User: The target is a putative pre-16S rRNA nuclease from Clostridia: MRILGLDIGDKRIGLAVSDELGMTAQGSGTLERTNELQLDLQKLIAIIQEKGITKLVVGLPKNMNGTLGMQAQKVQDFVACLTEQCPVEVVYWDERLTTVAAHRALLEGDTSRRKRKKVVDQIAAVMILQAYLDSIK
The starting binder is a nanobody, numbered sequentially along its chain: QVQLQESGGGLVQAGGSLRLSCAASGYISSLYLMGWYRQAPGKEREFVAAITWGGSASYADSVKGRFTISRDNAKNTVYLQMNSLKPEDTAVYYCAAIHIFSNEYNYWGQGTQVTVSS

Computed backbone of the complex, before any changes:
């Protein structure tokens, strides 16, 4: 039984998967979004089913004052549509509790433009999931 | 390497039904969804429906409640049951193997014409 970490963006979704013991997170790819929400959801459902995912840990980009902005609302709306079609436990992870933004900035400065976007999204998902896994140990 | 062949298109009156089939030759891994797109004259190709290997399906809003996608994994075949057809459903329908991660690795069939007369 495994846990899936998600970094949900407008163009891409970064993926990370826990080991069977729930100790470490590893990058599991980056999903390119389409202009069709229902297709994006089915691609993610396919991953959930294939990997035997029992829990989602979803990064939630809150404003610095702790309120939900437009991006956080988009993330929540996406996950609501997902769970309507694929019942699975969801935990939201406040991205302010990790160093995701700082690591994104460093990685974007050091990699090629195309490789950078995919690497950044995957690493963000790993950081979100790993922070969650550490919090419950 | 993978070829997709649609069948079942044709002319039908509004309110009628058609069932499209898509037979795949070759192996299609679990990295792919199967689905249908359509393209009307002068318009962009648009998503219609997709189905996972495990049978979970989703639909474009314009066809929900009227169209049903299904698959027979033993026959390597995907179906689109189209009910309550409208003239605006007139299009070339393409079977697709849709890559889960990248939008650039899809496979397409040759298309089958569906014409709905009023």
């Amino acid at each position: 039984m495994r846990i899936l970490g998600l970094d949900i963006g407008d163009k891409r979704i970064g993926l990370a998967v826990s080991d069977e013991l729930g100790m470490t997170a590893q990058g599991s790819g980056t999903l390119e979004r389409t202009n069709e929400l229902q297709l994006d959801l089915q691609k993610l459902i396919a991953i959930i089913q294939e990997k035997g995912i029992t829990k989602l840990v979803v990064g939630l980009p809150k404003n610095m004052n702790g309120t939900l902005g437009m991006q956080a609302q988009k993330v929540q709306d996406f996950v609501a549509c997902l769970t309507e079609q694929c019942p699975v436990e969801v935990v939201y992870w406040d991205e302010r509790l990790t160093t995701v933004a700082a690591h994104r900035a460093l990685l974007e400065g050091d990699t090629s433009r195309r490789k950078r976007k995919k690497v950044v999204d995957q690493i963000a998902a790993v950081m979100i999931l790993q922070a969650y896994l550490d919090s419950i140990k | 390497q993978v070829q997709l062949q649609e069948s079942g298109g044709g002319l039908v009156q509004a309110g009628g039904s058609l069932r499209l089939s898509c037979a795949a030759s070759g192996y299609i891994s679990s990295l792919y969804l199967m689905g249908w797109y359509r393209q009307a004259p002068g318009k962009e190709r648009e998503f219609v429906a997709a189905i996972t290997w495990g049978g979970s399906a989703s639909y474009a809003d314009s066809v929900k409640g009227r169209f049903t996608i299904s698959r027979d994994n033993a026959k390597n075949t995907v179906y689109l049951q189209m009910n309550s057809l409208k003239p605006e459903d007139t299009a070339v329908y393409y079977c697709a193997a849709i890559h889960i991660f990248s939008n650039e690795y899809n496979y397409w069939g040759q298309g089958t014409q569906v014409t709905v007369s009023s």
Where do they meet?

Reply: Mainly along a target helix carrying Q38, L39, Q42, K43, A46, I47, Q49 and E50. The binder's CDR1, CDR2 and framework F47 lie against it, while CDR3 also reaches the target strand at E32. All structures and outcomes here are model predictions, with nothing measured in an assay.

User: What does S102N do in the binder's CDR3?

Reply: It is predicted to weaken binding. Serine grazes target E32, whereas asparagine grazes target K118. Binder F101 and N103 lose their backbone hydrogen bonds to E32, and N103 its bond to target R33, suggesting that the loop loosens from the strand.

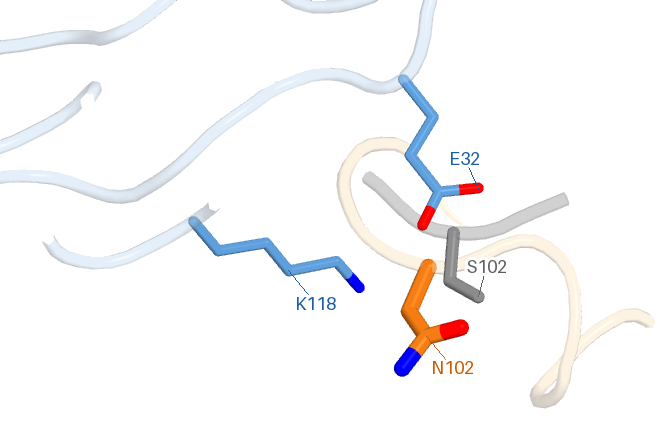
S102N near target E32 and K118, with the old side chain gray, the new one orange and target residues blue. Only one of the repeated predictions is pictured each time, with dashes for its possible hydrogen bonds; only those that persist from model to model count as bonds in the text.

User: And S102R?

Reply: Predicted affinity is essentially unchanged, so the starting sequence remains the working design. Arginine forms a salt bridge with target E32 but also rests against the positive target K118. Attraction and repulsion may cancel.

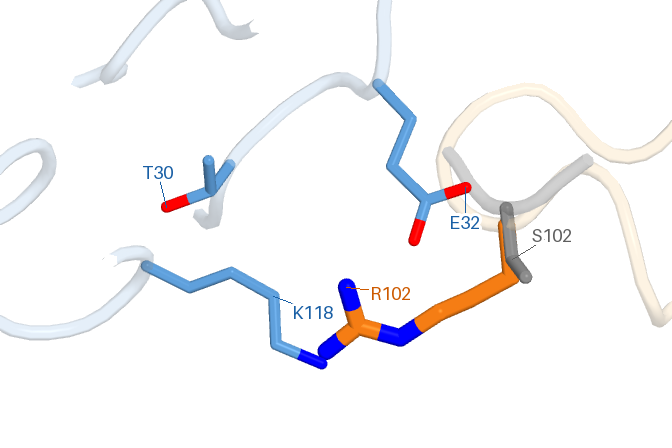
S102R with target T30, E32 and K118.

User: What about S58T+I98L, in CDR2 and CDR3?

Reply: This mutant is a poorer predicted binder. S58 hydrogen-bonds to the backbone of target Q38 and packs against Q38 and Q42; threonine only brushes them. Leucine keeps the contact I98 makes with target L39, while hydrogen bonds to target E50 and K43 disappear elsewhere. Threonine's extra methyl may fit badly, though neither change is isolated.

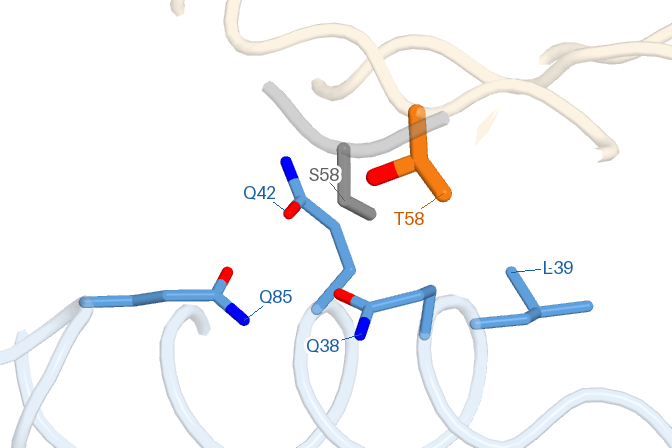
S58T with target Q38, L39, Q42 and Q85.

User: How does S56V+S58V fare in CDR2?

Reply: Predicted affinity decreases sharply, and the binder has no reliable placement. The serines hydrogen-bond to target Q42 and Q38, respectively. Valine has no hydroxyl, so it probably suits this glutamine-rich patch poorly.

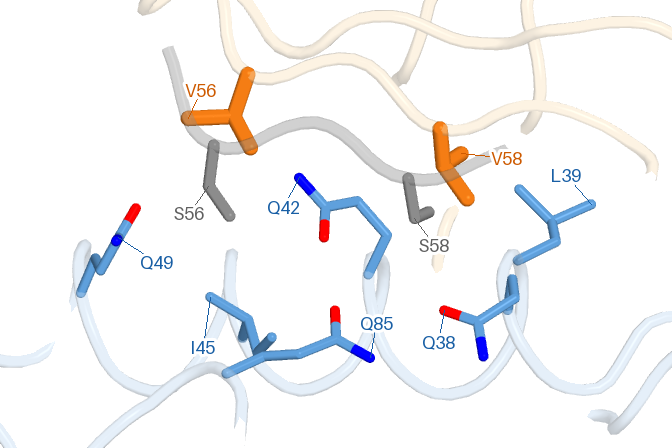
S56V+S58V with target Q38, Q42, Q49 and Q85.

User: L31D+H99N, in CDR1 and CDR3?

Reply: The pair is computed to be unfavorable. Binder position 31 makes no lasting target contact with either residue. The backbone hydrogen bond from H99 to target K43 fades to a slight touch, and binder S30 loses its bond to target E50. Binder R45 gains a salt bridge with target E36, apparently too little compensation.

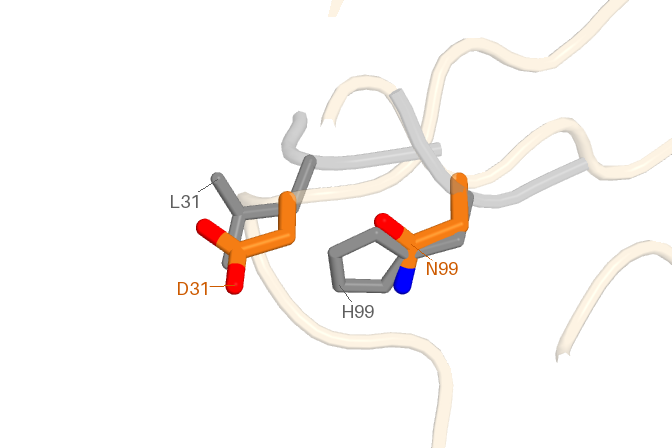
L31D+H99N, with no target residue close enough to draw.

User: What happens with T52I+F101E, in CDR2 and CDR3?

Reply: Binding is predicted to weaken greatly, leaving no dependable complex. T52 hydrogen-bonds to target Q49, which isoleucine's side chain cannot do. F101 covers target L15 and I47, a greasy surface likely to disfavor a carboxylate. Either change could be responsible.

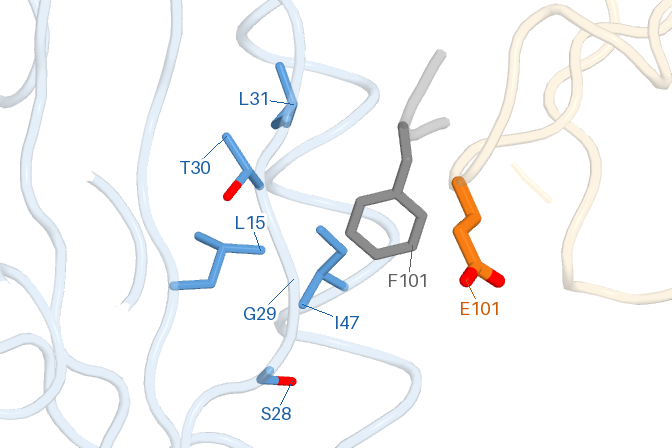
F101E overlaid on the working design's pose, near target L15, L31 and I47.

User: And A50M+S58R, both in CDR2?

Reply: It is a much poorer predicted binder, with an uncertain position on the target. A50 just reaches target L39, and S58 sits against target Q38 and Q42. Two long side chains may crowd the helix.

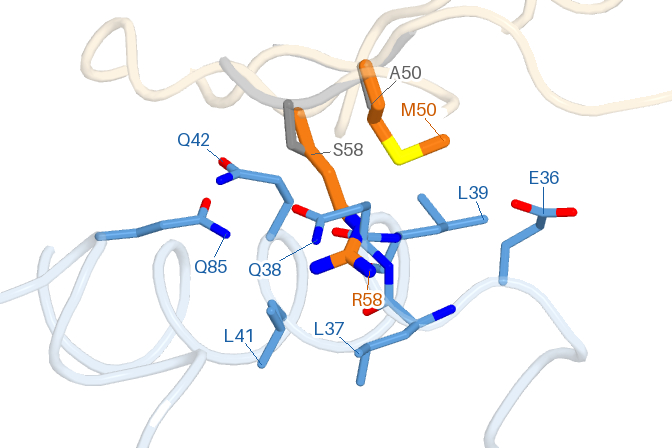
A50M+S58R overlaid on the working design's pose, near target Q38, L39 and Q42.

User: What about I98S+I100W in CDR3?

Reply: These changes are computed to be highly unfavorable, and no convincing pose emerges. The isoleucines rest on target L39 and I47, respectively. Serine offers less hydrophobic surface, while tryptophan may be too bulky.

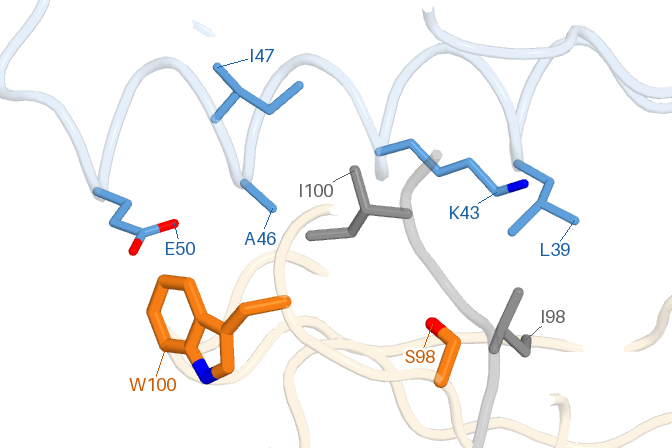
I98S+I100W overlaid on the working design's pose, near target L39, K43 and I47.

User: S58R+I100E?

Reply: Predicted affinity decreases steeply, with no trustworthy arrangement of the chains. Arginine replaces the small serine against target Q38, and glutamate puts charge where I100 meets the nonpolar target I47. Both are plausible causes.

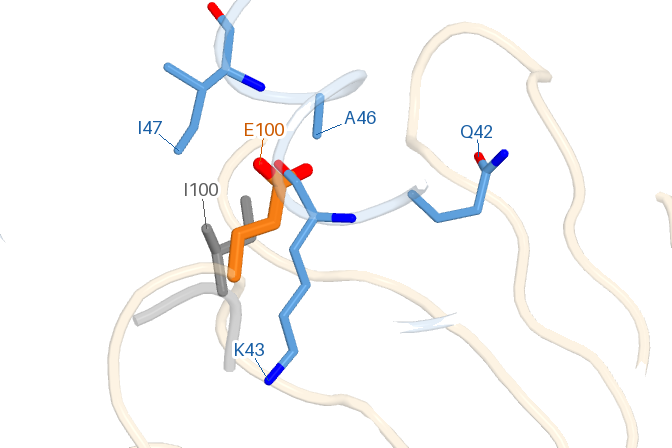
I100E overlaid on the working design's pose, near target K43, A46 and I47.

User: What does S58D do alone?

Reply: It is predicted to weaken binding severely, and the pose becomes unreliable. Aspartate is fairly small, but it cannot donate a hydrogen bond as serine can, and its charge may be costly against target Q38 and Q42.

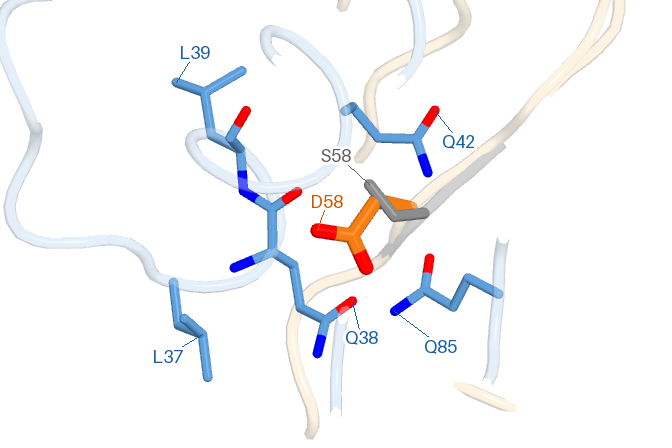
S58D overlaid on the working design's pose, near target Q38, Q42 and Q85.

User: How about H99N+E104D in CDR3?

Reply: This mutant is a better predicted binder and becomes the working design. N99 retains the backbone hydrogen bond to target K43, and binder I100 now packs against K43 too. E104 has no steady target contact, while D104 approaches the like-charged target E32. The contacts do not clearly explain the gain, or say which change provides it.

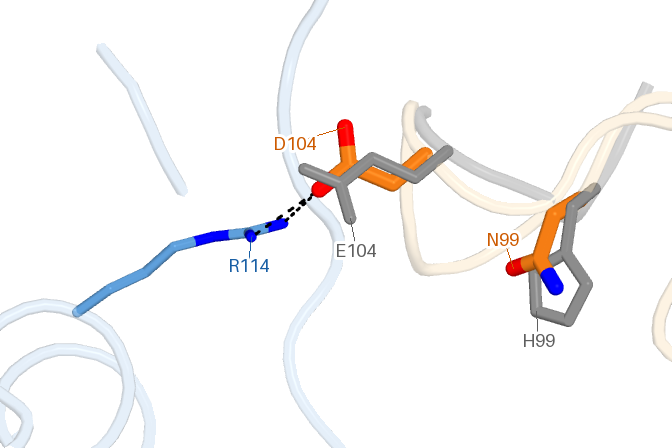
H99N+E104D with target R114.

User: And S58Y?

Reply: Tyrosine is computed to be very unfavorable, with no credible docking. In the working design, S58 nestles against target Q42. Keeping a hydroxyl seems insufficient when it comes on a large ring.

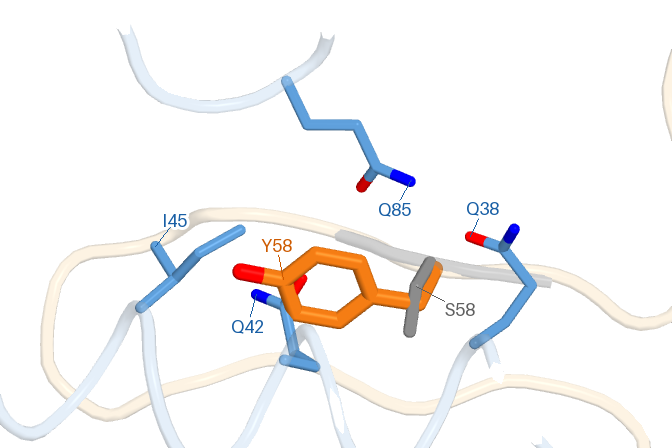
S58Y overlaid on the working design's pose, near target Q38, Q42 and I45.

User: What comes of L33S+D104Q, in CDR1 and CDR3?

Reply: The result is a far poorer predicted binder, whose placement is uncertain. Binder L33 lies across target Q42 and K43, packing that serine is probably too short to supply. Glutamine removes the like charge near target E32, but its separate effect is unknown.

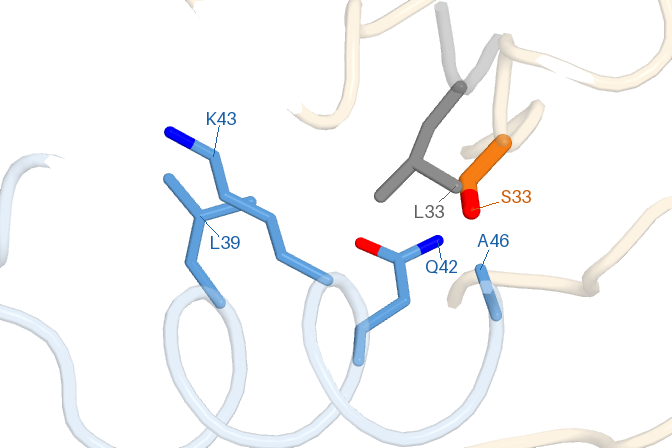
L33S with target L39, Q42, K43 and A46.

User: I100Y on its own?

Reply: Predicted affinity decreases markedly, and the complex is no longer well defined. I100 fits against target K43 and I47. Together with the tryptophan and glutamate mutants, this suggests a preference for a compact, nonpolar side chain.

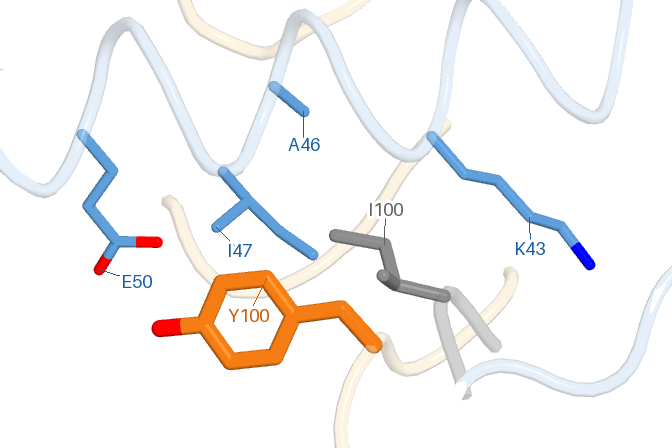
I100Y overlaid on the working design's pose, near target K43, A46 and I47.

User: What about N99S+F101V in CDR3?

Reply: The pair is predicted to weaken binding substantially, without a settled pose. N99 bonds to target K43 through its backbone, which serine could also do. Valine, though hydrophobic, may not span target L15 and I47 as F101 does, but the changes cannot be separated here.

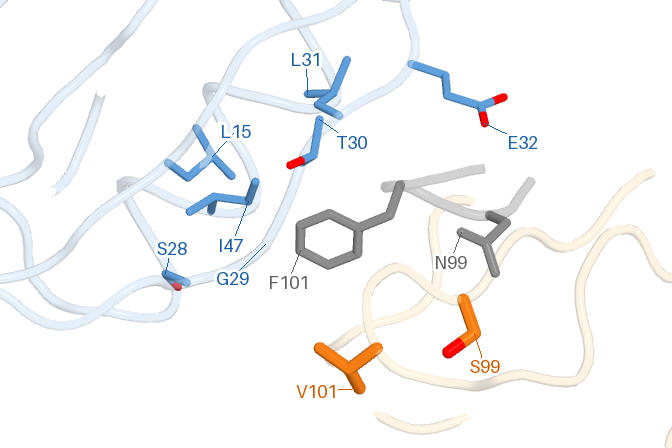
N99S+F101V overlaid on the working design's pose, near target L15, E32 and I47.

User: And L31D+S102N?

Reply: Predicted affinity increases, and both changes join the working design. D31 still makes no steady target contact, but N102 hydrogen-bonds to target R114, where serine only grazed target E32. Binder I100 takes over the backbone pairing with E32 from F101 and packs on target L31. F101 leaves target L15 and bonds through its backbone to target K118, and binder D104 no longer sits close to E32.

Each change appeared earlier in a poorer predicted binder, so this rearrangement may depend on their combination, or on N99 and D104.

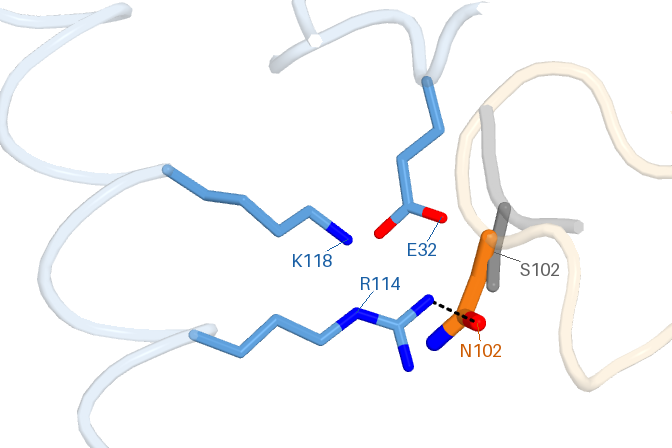
S102N with target E32, R114 and K118.

User: How does A50I+N102H do?

Reply: It is computed to be strongly unfavorable. Isoleucine packs on target Q42, where alanine only skimmed target L39. Histidine loses the hydrogen bond to target R114 and merely brushes target K118. Binder I100 loses its hold on target L31 and E32, and F101 its bond to K118. The CDR3 arrangement seems to unravel, though either change could trigger that.

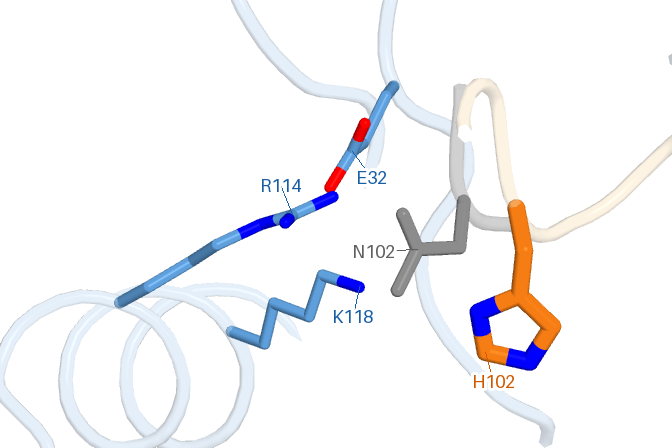
N102H with target E32, R114 and K118.

User: What does G54Y do in CDR2?

Reply: It is predicted to strengthen binding and is carried forward. Glycine makes no persistent target contact, whereas tyrosine packs against target Q49. The ring probably extends the interface into available space at its edge.

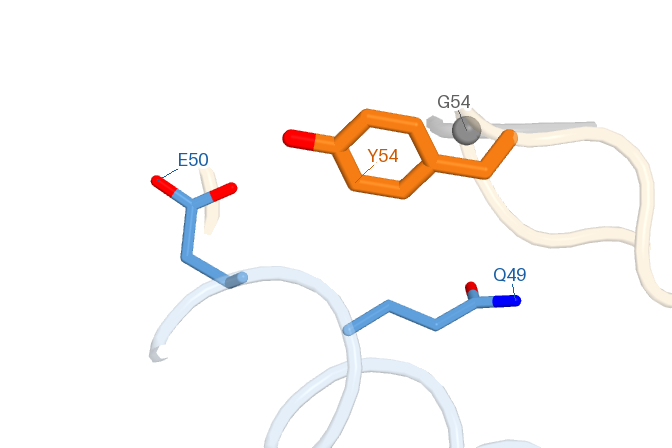
G54Y with target Q49 and E50.

User: Which design is best overall?

Reply: The one carrying L31D+G54Y+H99N+S102N+E104D. It is a far better predicted binder than the start, with a confidently modelled interface: QVQLQESGGGLVQAGGSLRLSCAASGYISSDYLMGWYRQAPGKEREFVAAITWYGSASYADSVKGRFTISRDNAKNTVYLQMNSLKPEDTAVYYCAAINIFNNDYNYWGQGTQVTVSS

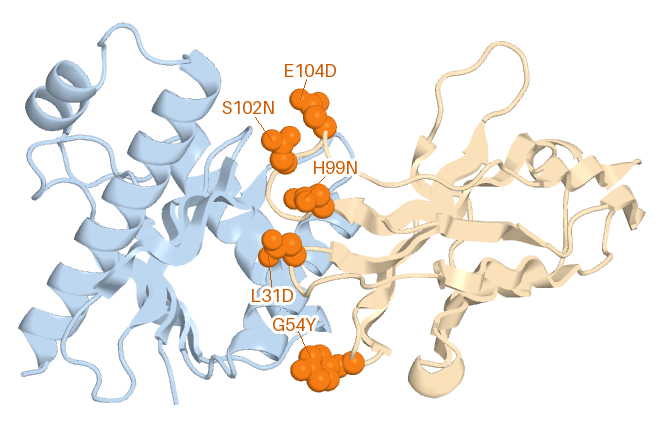
The final complex, with the target pale blue, the binder pale orange and side chains that differ from the start as orange spheres.

User: What does this target want from a binder?

Reply: The predictions favor hydrophobic packing along the target helix: binder F47 and I98 on L39, binder L33 on Q42 and K43, and binder I100 and F101 on I47. The target's glutamines suit small hydroxyl side chains, with binder T52 bonding to Q49, S56 to Q42, and S58 to Q38, Q42 and Q85. At the edge, binder Y54 adds a ring against Q49.

In CDR3, they favor N99's backbone bond to target K43 and backbone bonds from I100 and N103 to target E32. In the final design, binder N102 hydrogen-bonds to target R114 and binder D104 forms a salt bridge with it, though the value of N102 depends on the surrounding sequence.

The clearest things to avoid are bulk or charge at binder position 58 and a large ring at 100. With less certainty, since the evidence comes from paired changes, the predictions also disfavor enlarging binder A50, removing the hydroxyls of T52 or S56, shrinking L33, I98 or F101, and placing charge at 100 or 101.